Biochemist: A phenylalanine ends the chain of our target, a DUF1653 domain-containing protein, and sits in the site approached by a nanobody. I number both chains sequentially, without an antibody scheme.

The target is: MPPVPGIYRHYKGALYEVLGSAQHSENEETLVVYRALYGEYGLWVRPLAMFTETVEQDGQTRPRFALEKAF

The starting nanobody is: QVQLVESGGGLVQAGGSLRLSCAASGSTSSIYITGWYRQAPGKERELVAAILLGSGGTYYADSVKGRFTISRDNAKNTVYLQMNSLKPEDTAVYYCAAFVRGVTPPYWGQGTQVTVSS

Predicted complex (target, then binder):
Amino acid sequence: MPPVPGIYRHYKGALYEVLGSAQHSENEETLVVYRALYGEYGLWVRPLAMFTETVEQDGQTRPRFALEKAF
Amino acid sequence: QVQLVESGGGLVQAGGSLRLSCAASGSTSSIYITGWYRQAPGKERELVAAILLGSGGTYYADSVKGRFTISRDNAKNTVYLQMNSLKPEDTAVYYCAAFVRGVTPPYWGQGTQVTVSS
Repeated sequence: MPPVPGIYRHYKGALYEVLGSAQHSENEETLVVYRALYGEYGLWVRPLAMFTETVEQDGQTRPRFALEKAF
Repeated sequence: QVQLVESGGGLVQAGGSLRLSCAASGSTSSIYITGWYRQAPGKERELVAAILLGSGGTYYADSVKGRFTISRDNAKNTVYLQMNSLKPEDTAVYYCAAFVRGVTPPYWGQGTQVTVSS
């Protein structure tokens, strides 16, 4: 399931806005389109599986990006 | 292009209130989110509150939930930040930012100083 648009927190603490998802025109991979809400406020893409994956931190499984507020 | 002007900052005692305003002009129909950020000396600029201008959805940082309220007056192209129960830790320069689809970085105002004395 593609992530809903909204504000997400990366497991290291930084905030991002998910704008939605797109298809890569060459390989049809689904990419999540998102923006950093800090620094240079850059616009980024990441494969859906890598955006939605979990990470291991201090013996705990956490989402790489956690939904803070759906838009 | 979008121009933003903040106002409403000042010196206030702890427990007090201020209302910040962010007046937008120019191509304002292209703005989809307005956010309030703050930056205290020696700290990174942080998102405090944001409003989605279509639906009215809002976001608040945990440090301000229950104390700050973001709102918009569509007729005036103005977004407000009502700040209640102010604490010395809220002392910072407050900036509004306007996010436009397809545009990076966002548009910024010049900032307004908020100083909360204990």

How do they meet?

Structural biologist: The structures and outcomes all come from computation, and none has been checked by experiment. The target offers strand residues, including I7, L15, E17, R35 and K69, and loop residues L37, Y41 and that terminal F71. The nanobody's CDR1 meets E17 and F71, CDR2 covers I7, L15, K69 and F71, and CDR3 lies against R35, L37 and Y41. Its framework residues Y37 and W108 also rest on Y41.

Biochemist: Each candidate is compared with the parent sequence, the best design up to that point. What does I33→A in CDR1 do?

Structural biologist: It is predicted to weaken binding. I33 lies against the target's F71, and with alanine the complex cannot be placed reliably. A methyl group is probably too small to support that ring. Isoleucine stays.

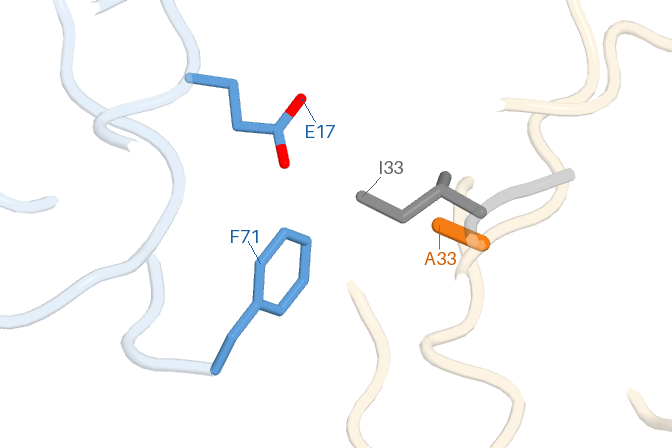
I33→A near the target's E17 and F71, with the old side chain gray, the new one orange and target residues blue. Each close-up shows one of several predicted models, with close polar atoms joined by dashes; the text counts only contacts that most of the models share.

Biochemist: What about G56→D + G57→D in CDR2 + R101→K in CDR3?

Structural biologist: Predicted binding is improved, and this becomes the parent sequence. None of the old residues had a lasting contact. D56 still has none, but D57 settles against the target's F71 and K101 grazes R35. The nanobody also gains hydrogen bonds from its V100 backbone to R35 and from T104 to the backbone of Y41. CDR3 may be better seated, though no single replacement can take the credit.

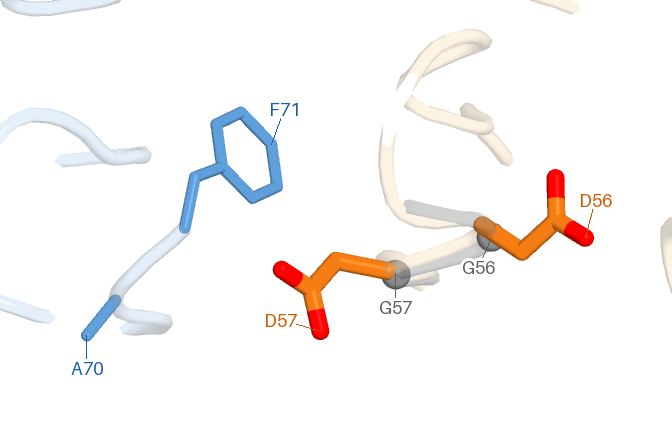
G56→D and G57→D with the target's A70 and F71.

Biochemist: And Y32→E in CDR1 + Y59→W in CDR2?

Structural biologist: The pair ranks higher and is carried forward. Y32 lay against the target's E17 and hydrogen-bonded to it; E32 forms a salt bridge with R35, despite the nearby negative charge of E17. Tryptophan keeps the contacts Y59 had with the target's I7 and L15, extends to K69 and hydrogen-bonds to E68, as suits a broad ring with an NH donor. The nanobody's Y37 and L47 now press on the target's L37, while D57 moves from F71 to K69. Either replacement, or both, could explain the gain.

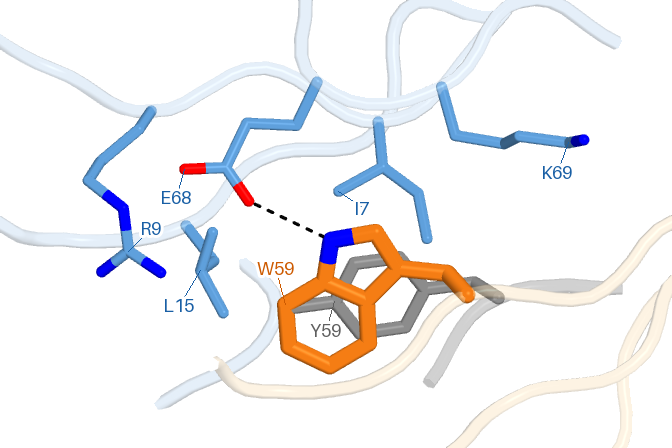
Y59→W with the target's I7, R9, L15, E68 and K69.

Biochemist: How does L52→W in CDR2 + F99→Y in CDR3 fare?

Structural biologist: It ranks far lower and is dropped. In the parent sequence, L52 contacts the target's F71, and F99 nestles against R35, L37 and Y41. The candidate has no dependable binding arrangement. Both replacements add bulk where the surfaces already meet, so crowding is plausible at either position.

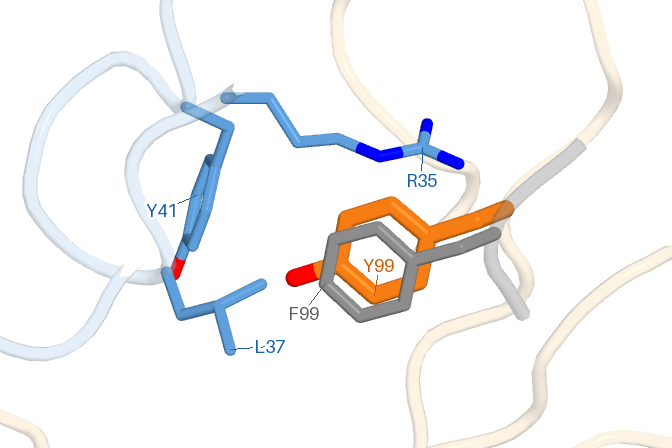
F99→Y with the target's R35, L37 and Y41.

Biochemist: Suppose the only replacement is E32→M.

Structural biologist: Predicted binding is sharply reduced, so glutamate remains. Methionine loses the salt bridge to the target's R35 and finds no stable contact, and the nanobody's Y37 stops packing against the target's L37. Relieving the repulsion from E17 apparently cannot make up for losing a polar partner for R35.

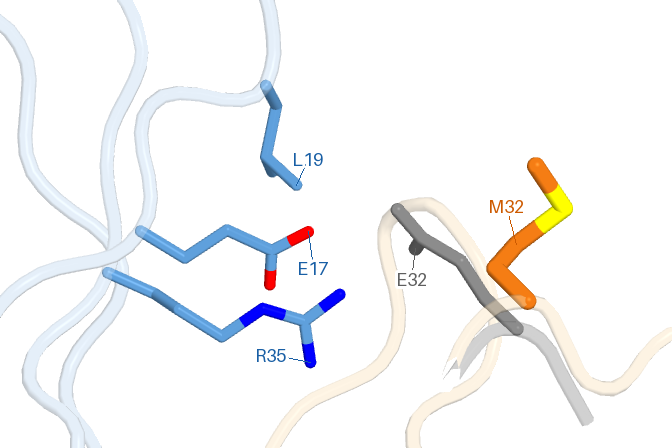
E32→M with the target's E17, L19 and R35.

Biochemist: What happens with D57→M + F99→D?

Structural biologist: Together they are predicted to weaken binding greatly, and neither is kept. D57 lay against the target's K69, and F99 against R35, L37 and Y41; now no convincing complex emerges. Aspartate might seem a match for R35, but it cannot cover leucine and tyrosine as a phenyl ring does. Losing the acid beside K69 could also contribute.

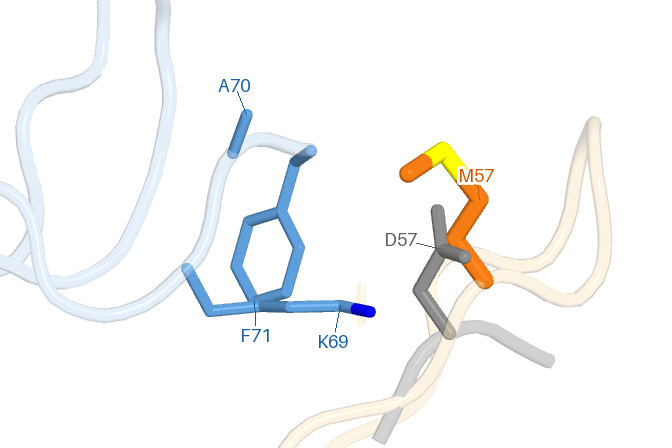
D57→M with the target's K69, A70 and F71.

Biochemist: And reversing a charge, with E32→K?

Structural biologist: That ranks lower, and E32 stays. Lysine makes a salt bridge with the target's E17 in place of the one to R35, and the nanobody's Y37 again loses its packing on the target's L37. The new pairing may explain why the penalty is milder than with methionine, but R35 seems the more valuable partner.

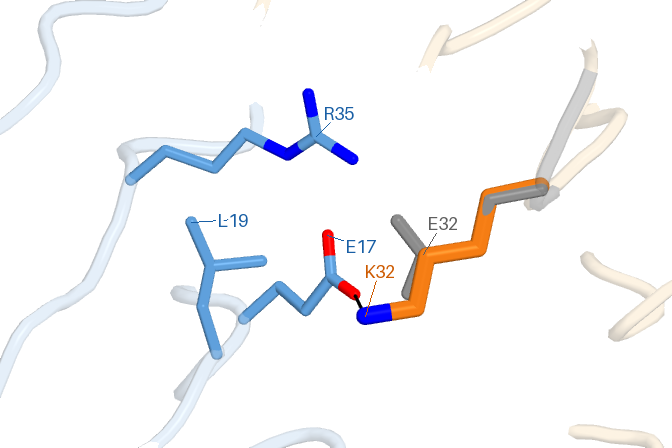
E32→K with the target's E17, L19 and R35.

Biochemist: Take D57→Y with two CDR3 replacements, making D57→Y + G102→E + T104→V.

Structural biologist: Predicted binding is heavily reduced, and the parent sequence stands. D57 contacted the target's K69, G102 skimmed L19, R35 and L43, and T104 hydrogen-bonded to the Y41 backbone. The new arrangement is too uncertain to read. Valine lacks threonine's hydroxyl, glutamate brings charge near two leucines, and tyrosine removes an acid near K69, so any of them could be responsible.

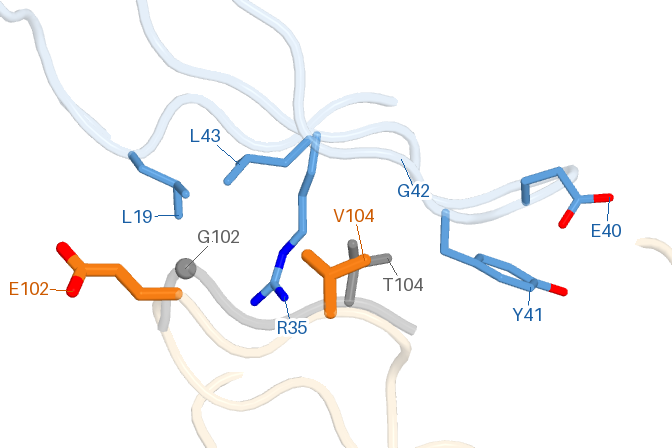
T104→V and G102→E with the target's L19, R35, E40, Y41, G42 and L43.

Biochemist: What does P106→L do, further along CDR3?

Structural biologist: This candidate ranks much lower and is set aside. P106 rests on the target's Y41, and leucine leaves the nanobody without a well-defined placement. Both residues are nonpolar, so I infer that proline's compact ring, or its restraint on the loop backbone, is what matters.

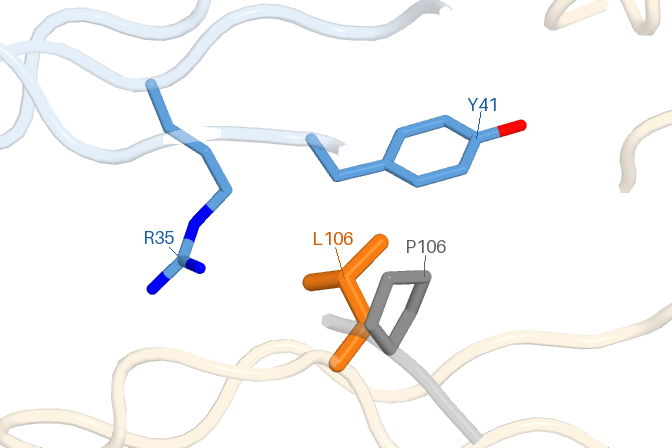
P106→L with the target's R35 and Y41.

Biochemist: How about I33→S?

Structural biologist: Serine is predicted to weaken binding severely, so I33 is retained. Isoleucine fits against the target's E17 and F71, whereas serine only brushes E17 and R35. The nanobody's V100 and V103 lose their backbone hydrogen bonds to R35, and D57 shifts from K69 to F71. Taken with alanine, this suggests that nonpolar bulk here helps hold the neighboring CDR3 in position.

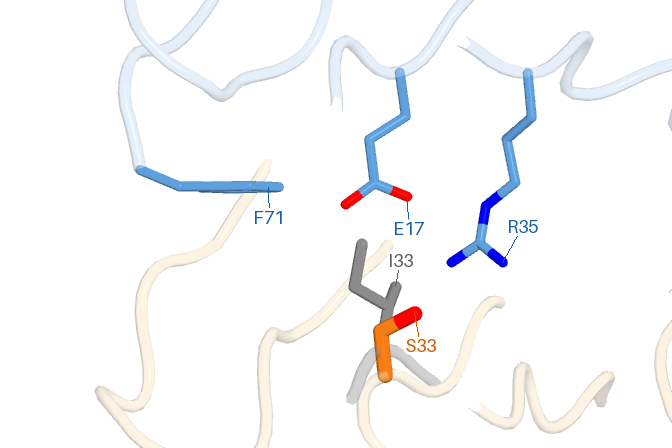
I33→S with the target's E17, R35 and F71.

Biochemist: And F99→W + T104→W?

Structural biologist: Predicted binding is greatly reduced, and both are discarded. F99 fitted against the target's R35, L37 and Y41, with T104 bonded to the Y41 backbone, but the tryptophans yield no trustworthy complex. They may overfill this region. Every candidate altering F99 has fared badly, though always with another replacement, so its individual role remains an inference.

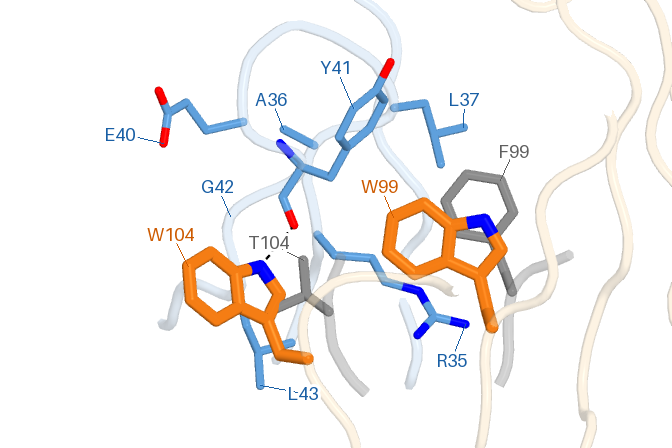
T104→W and F99→W with the target's R35, A36, L37, E40, Y41, G42 and L43.

Biochemist: In CDR2, what comes of T58→Y + W59→M?

Structural biologist: It ranks lower, leaving the parent sequence in place. Y58, like threonine, hardly reaches the target's K69. M59 still covers I7, L15 and K69 and touches E68, but lacks tryptophan's hydrogen bond to it. The nanobody's L47 leaves the target's L37, while E32 gains contact with F71 and L52 with I7. Losing the ring and its donor is a reasonable explanation, although Y58 may share the blame.

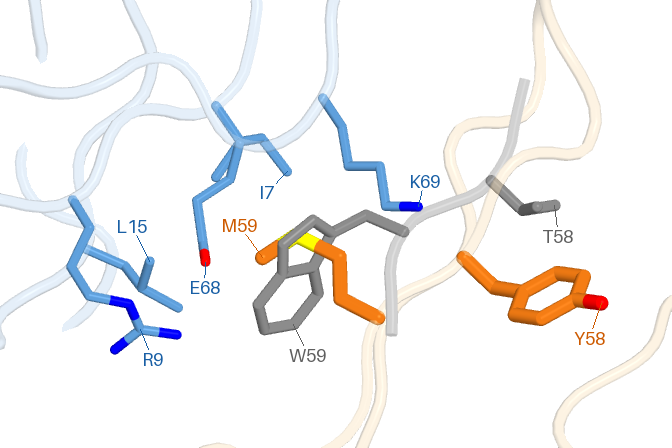
W59→M and T58→Y with the target's I7, R9, L15, E68 and K69.

Biochemist: What about G102→L by itself?

Structural biologist: It is predicted to strengthen binding and joins the parent sequence. Glycine lightly touched the target's L19, R35 and L43; leucine does the same and also reaches V33. The nanobody's D57 regains F71 as well. A hydrophobic side chain suits this patch of leucines and valine, though such faint contacts explain the gain only tentatively.

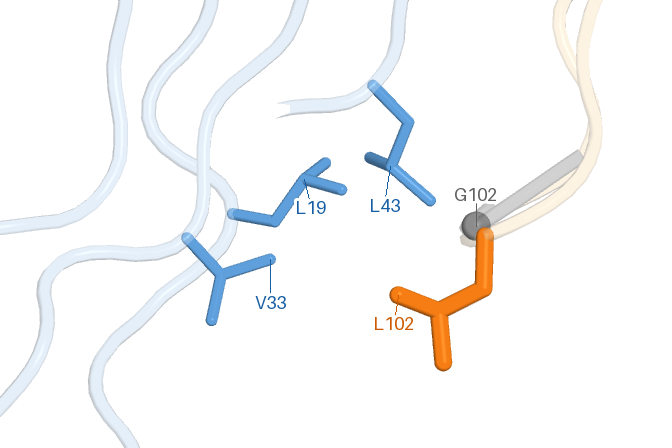
G102→L with the target's L19, V33 and L43.

Biochemist: And L52→N?

Structural biologist: Predicted binding is improved, so asparagine is adopted. It lies against the target's F71 just as leucine did, and the nanobody's W59 now contacts that ring too. A slightly smaller residue may let CDR2 close around F71. No new hydrogen bond appears that would explain a preference for the amide.

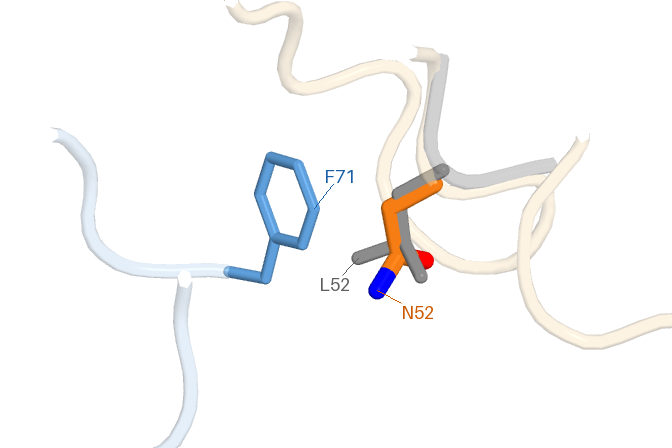
L52→N with the target's F71.

Biochemist: What is the effect of L102→V?

Structural biologist: Valine ranks lower, and leucine stays. The light contacts with the target's L19, R35 and L43 persist, but V33 is out of reach, as it was for glycine. Length therefore seems to matter as well as hydrophobicity.

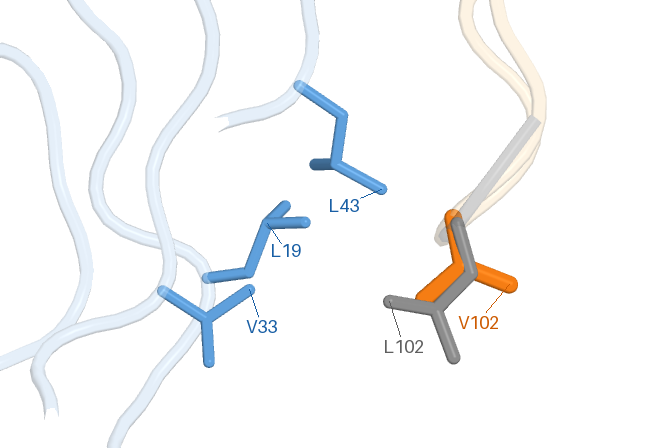
L102→V with the target's L19, V33 and L43.

Biochemist: What if E32→Y restores the starting residue?

Structural biologist: Predicted binding is essentially unchanged, and the parent sequence keeps E32. In place of the salt bridge, tyrosine hydrogen-bonds to the target's R35 and E17 and lies against E17. The nanobody's A50 gains packing on F71 and L102 on L19, while F99 loses Y41. Glutamate and tyrosine both engage R35, which methionine and lysine do not, so a polar link to it may matter more than a negative charge.

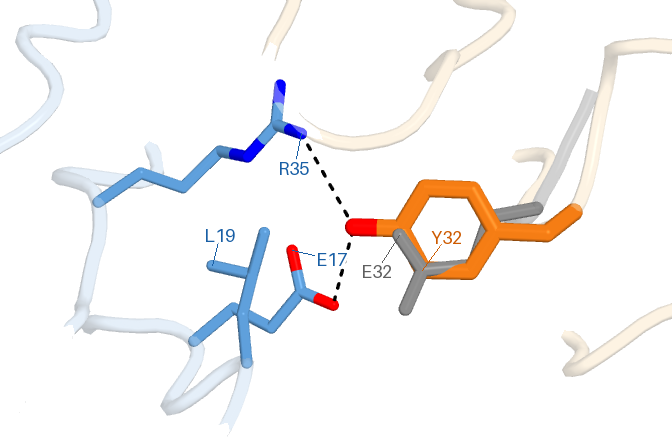
E32→Y with the target's E17, L19 and R35.

Biochemist: And L53→I in CDR2?

Structural biologist: It ranks about level and is not adopted. Neither residue makes sustained contact with the target, which fits the indifference to this swap. The nanobody's W59 loses its contact with F71 without an evident cost, so that contact may not be the whole reason N52 helped.

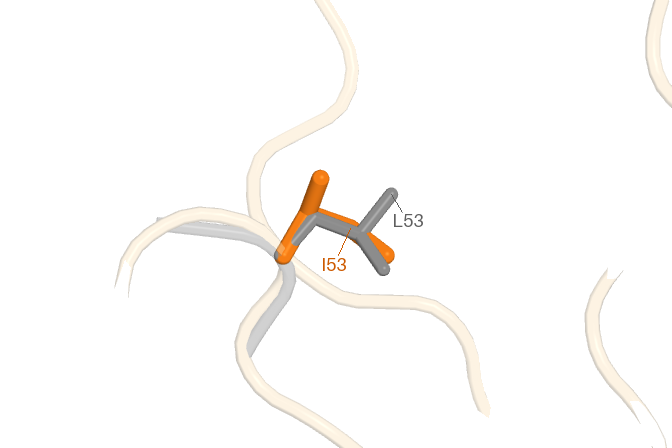
L53→I, with no target residue close enough to be drawn.

Biochemist: Which design is best overall?

Structural biologist: The one carrying Y32→E + L52→N + G56→D + G57→D + Y59→W + R101→K + G102→L. It ranks far higher than the starting nanobody, and its interface is predicted with confidence.

Its sequence is: QVQLVESGGGLVQAGGSLRLSCAASGSTSSIEITGWYRQAPGKERELVAAINLGSDDTWYADSVKGRFTISRDNAKNTVYLQMNSLKPEDTAVYYCAAFVKLVTPPYWGQGTQVTVSS

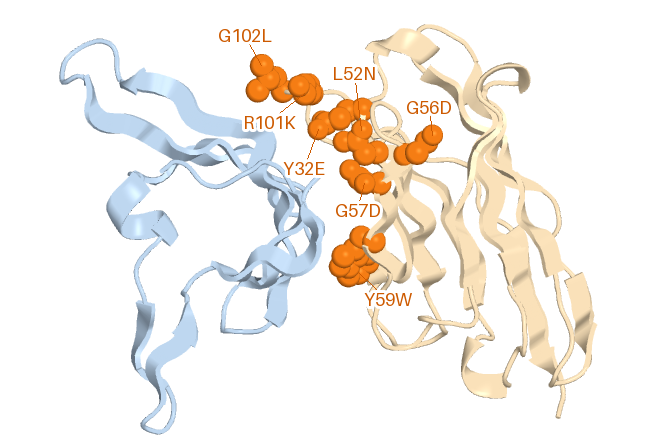
The whole final complex, with the target pale blue, the nanobody pale orange and side chains that differ from the start as orange spheres.

Biochemist: So what does this target want from a binder?

Structural biologist: The predictions favor a polar partner for the target's R35, either glutamate or tyrosine at nanobody position 32, alongside backbone hydrogen bonds from V100 and V103. Around the target's F71 they favor the nonpolar bulk of I33 and a compact N52, with D57 between that ring and K69. The target's L37 and Y41 are cradled by the nanobody's F99, P106 and framework Y37, L47 and W108, with T104 bonding to the Y41 backbone. W59 suits the target's I7, L15 and E68, though it was never varied alone, and a leucine at nanobody position 102 reaches toward L19, V33 and L43.

On the nanobody, the predictions argue against small residues at 33, methionine or lysine at 32, leucine at 106 and shortening L102 to valine. They also discourage altering F99 or T104, or making D57 or residue 52 bulkier, although that evidence comes only from combined replacements.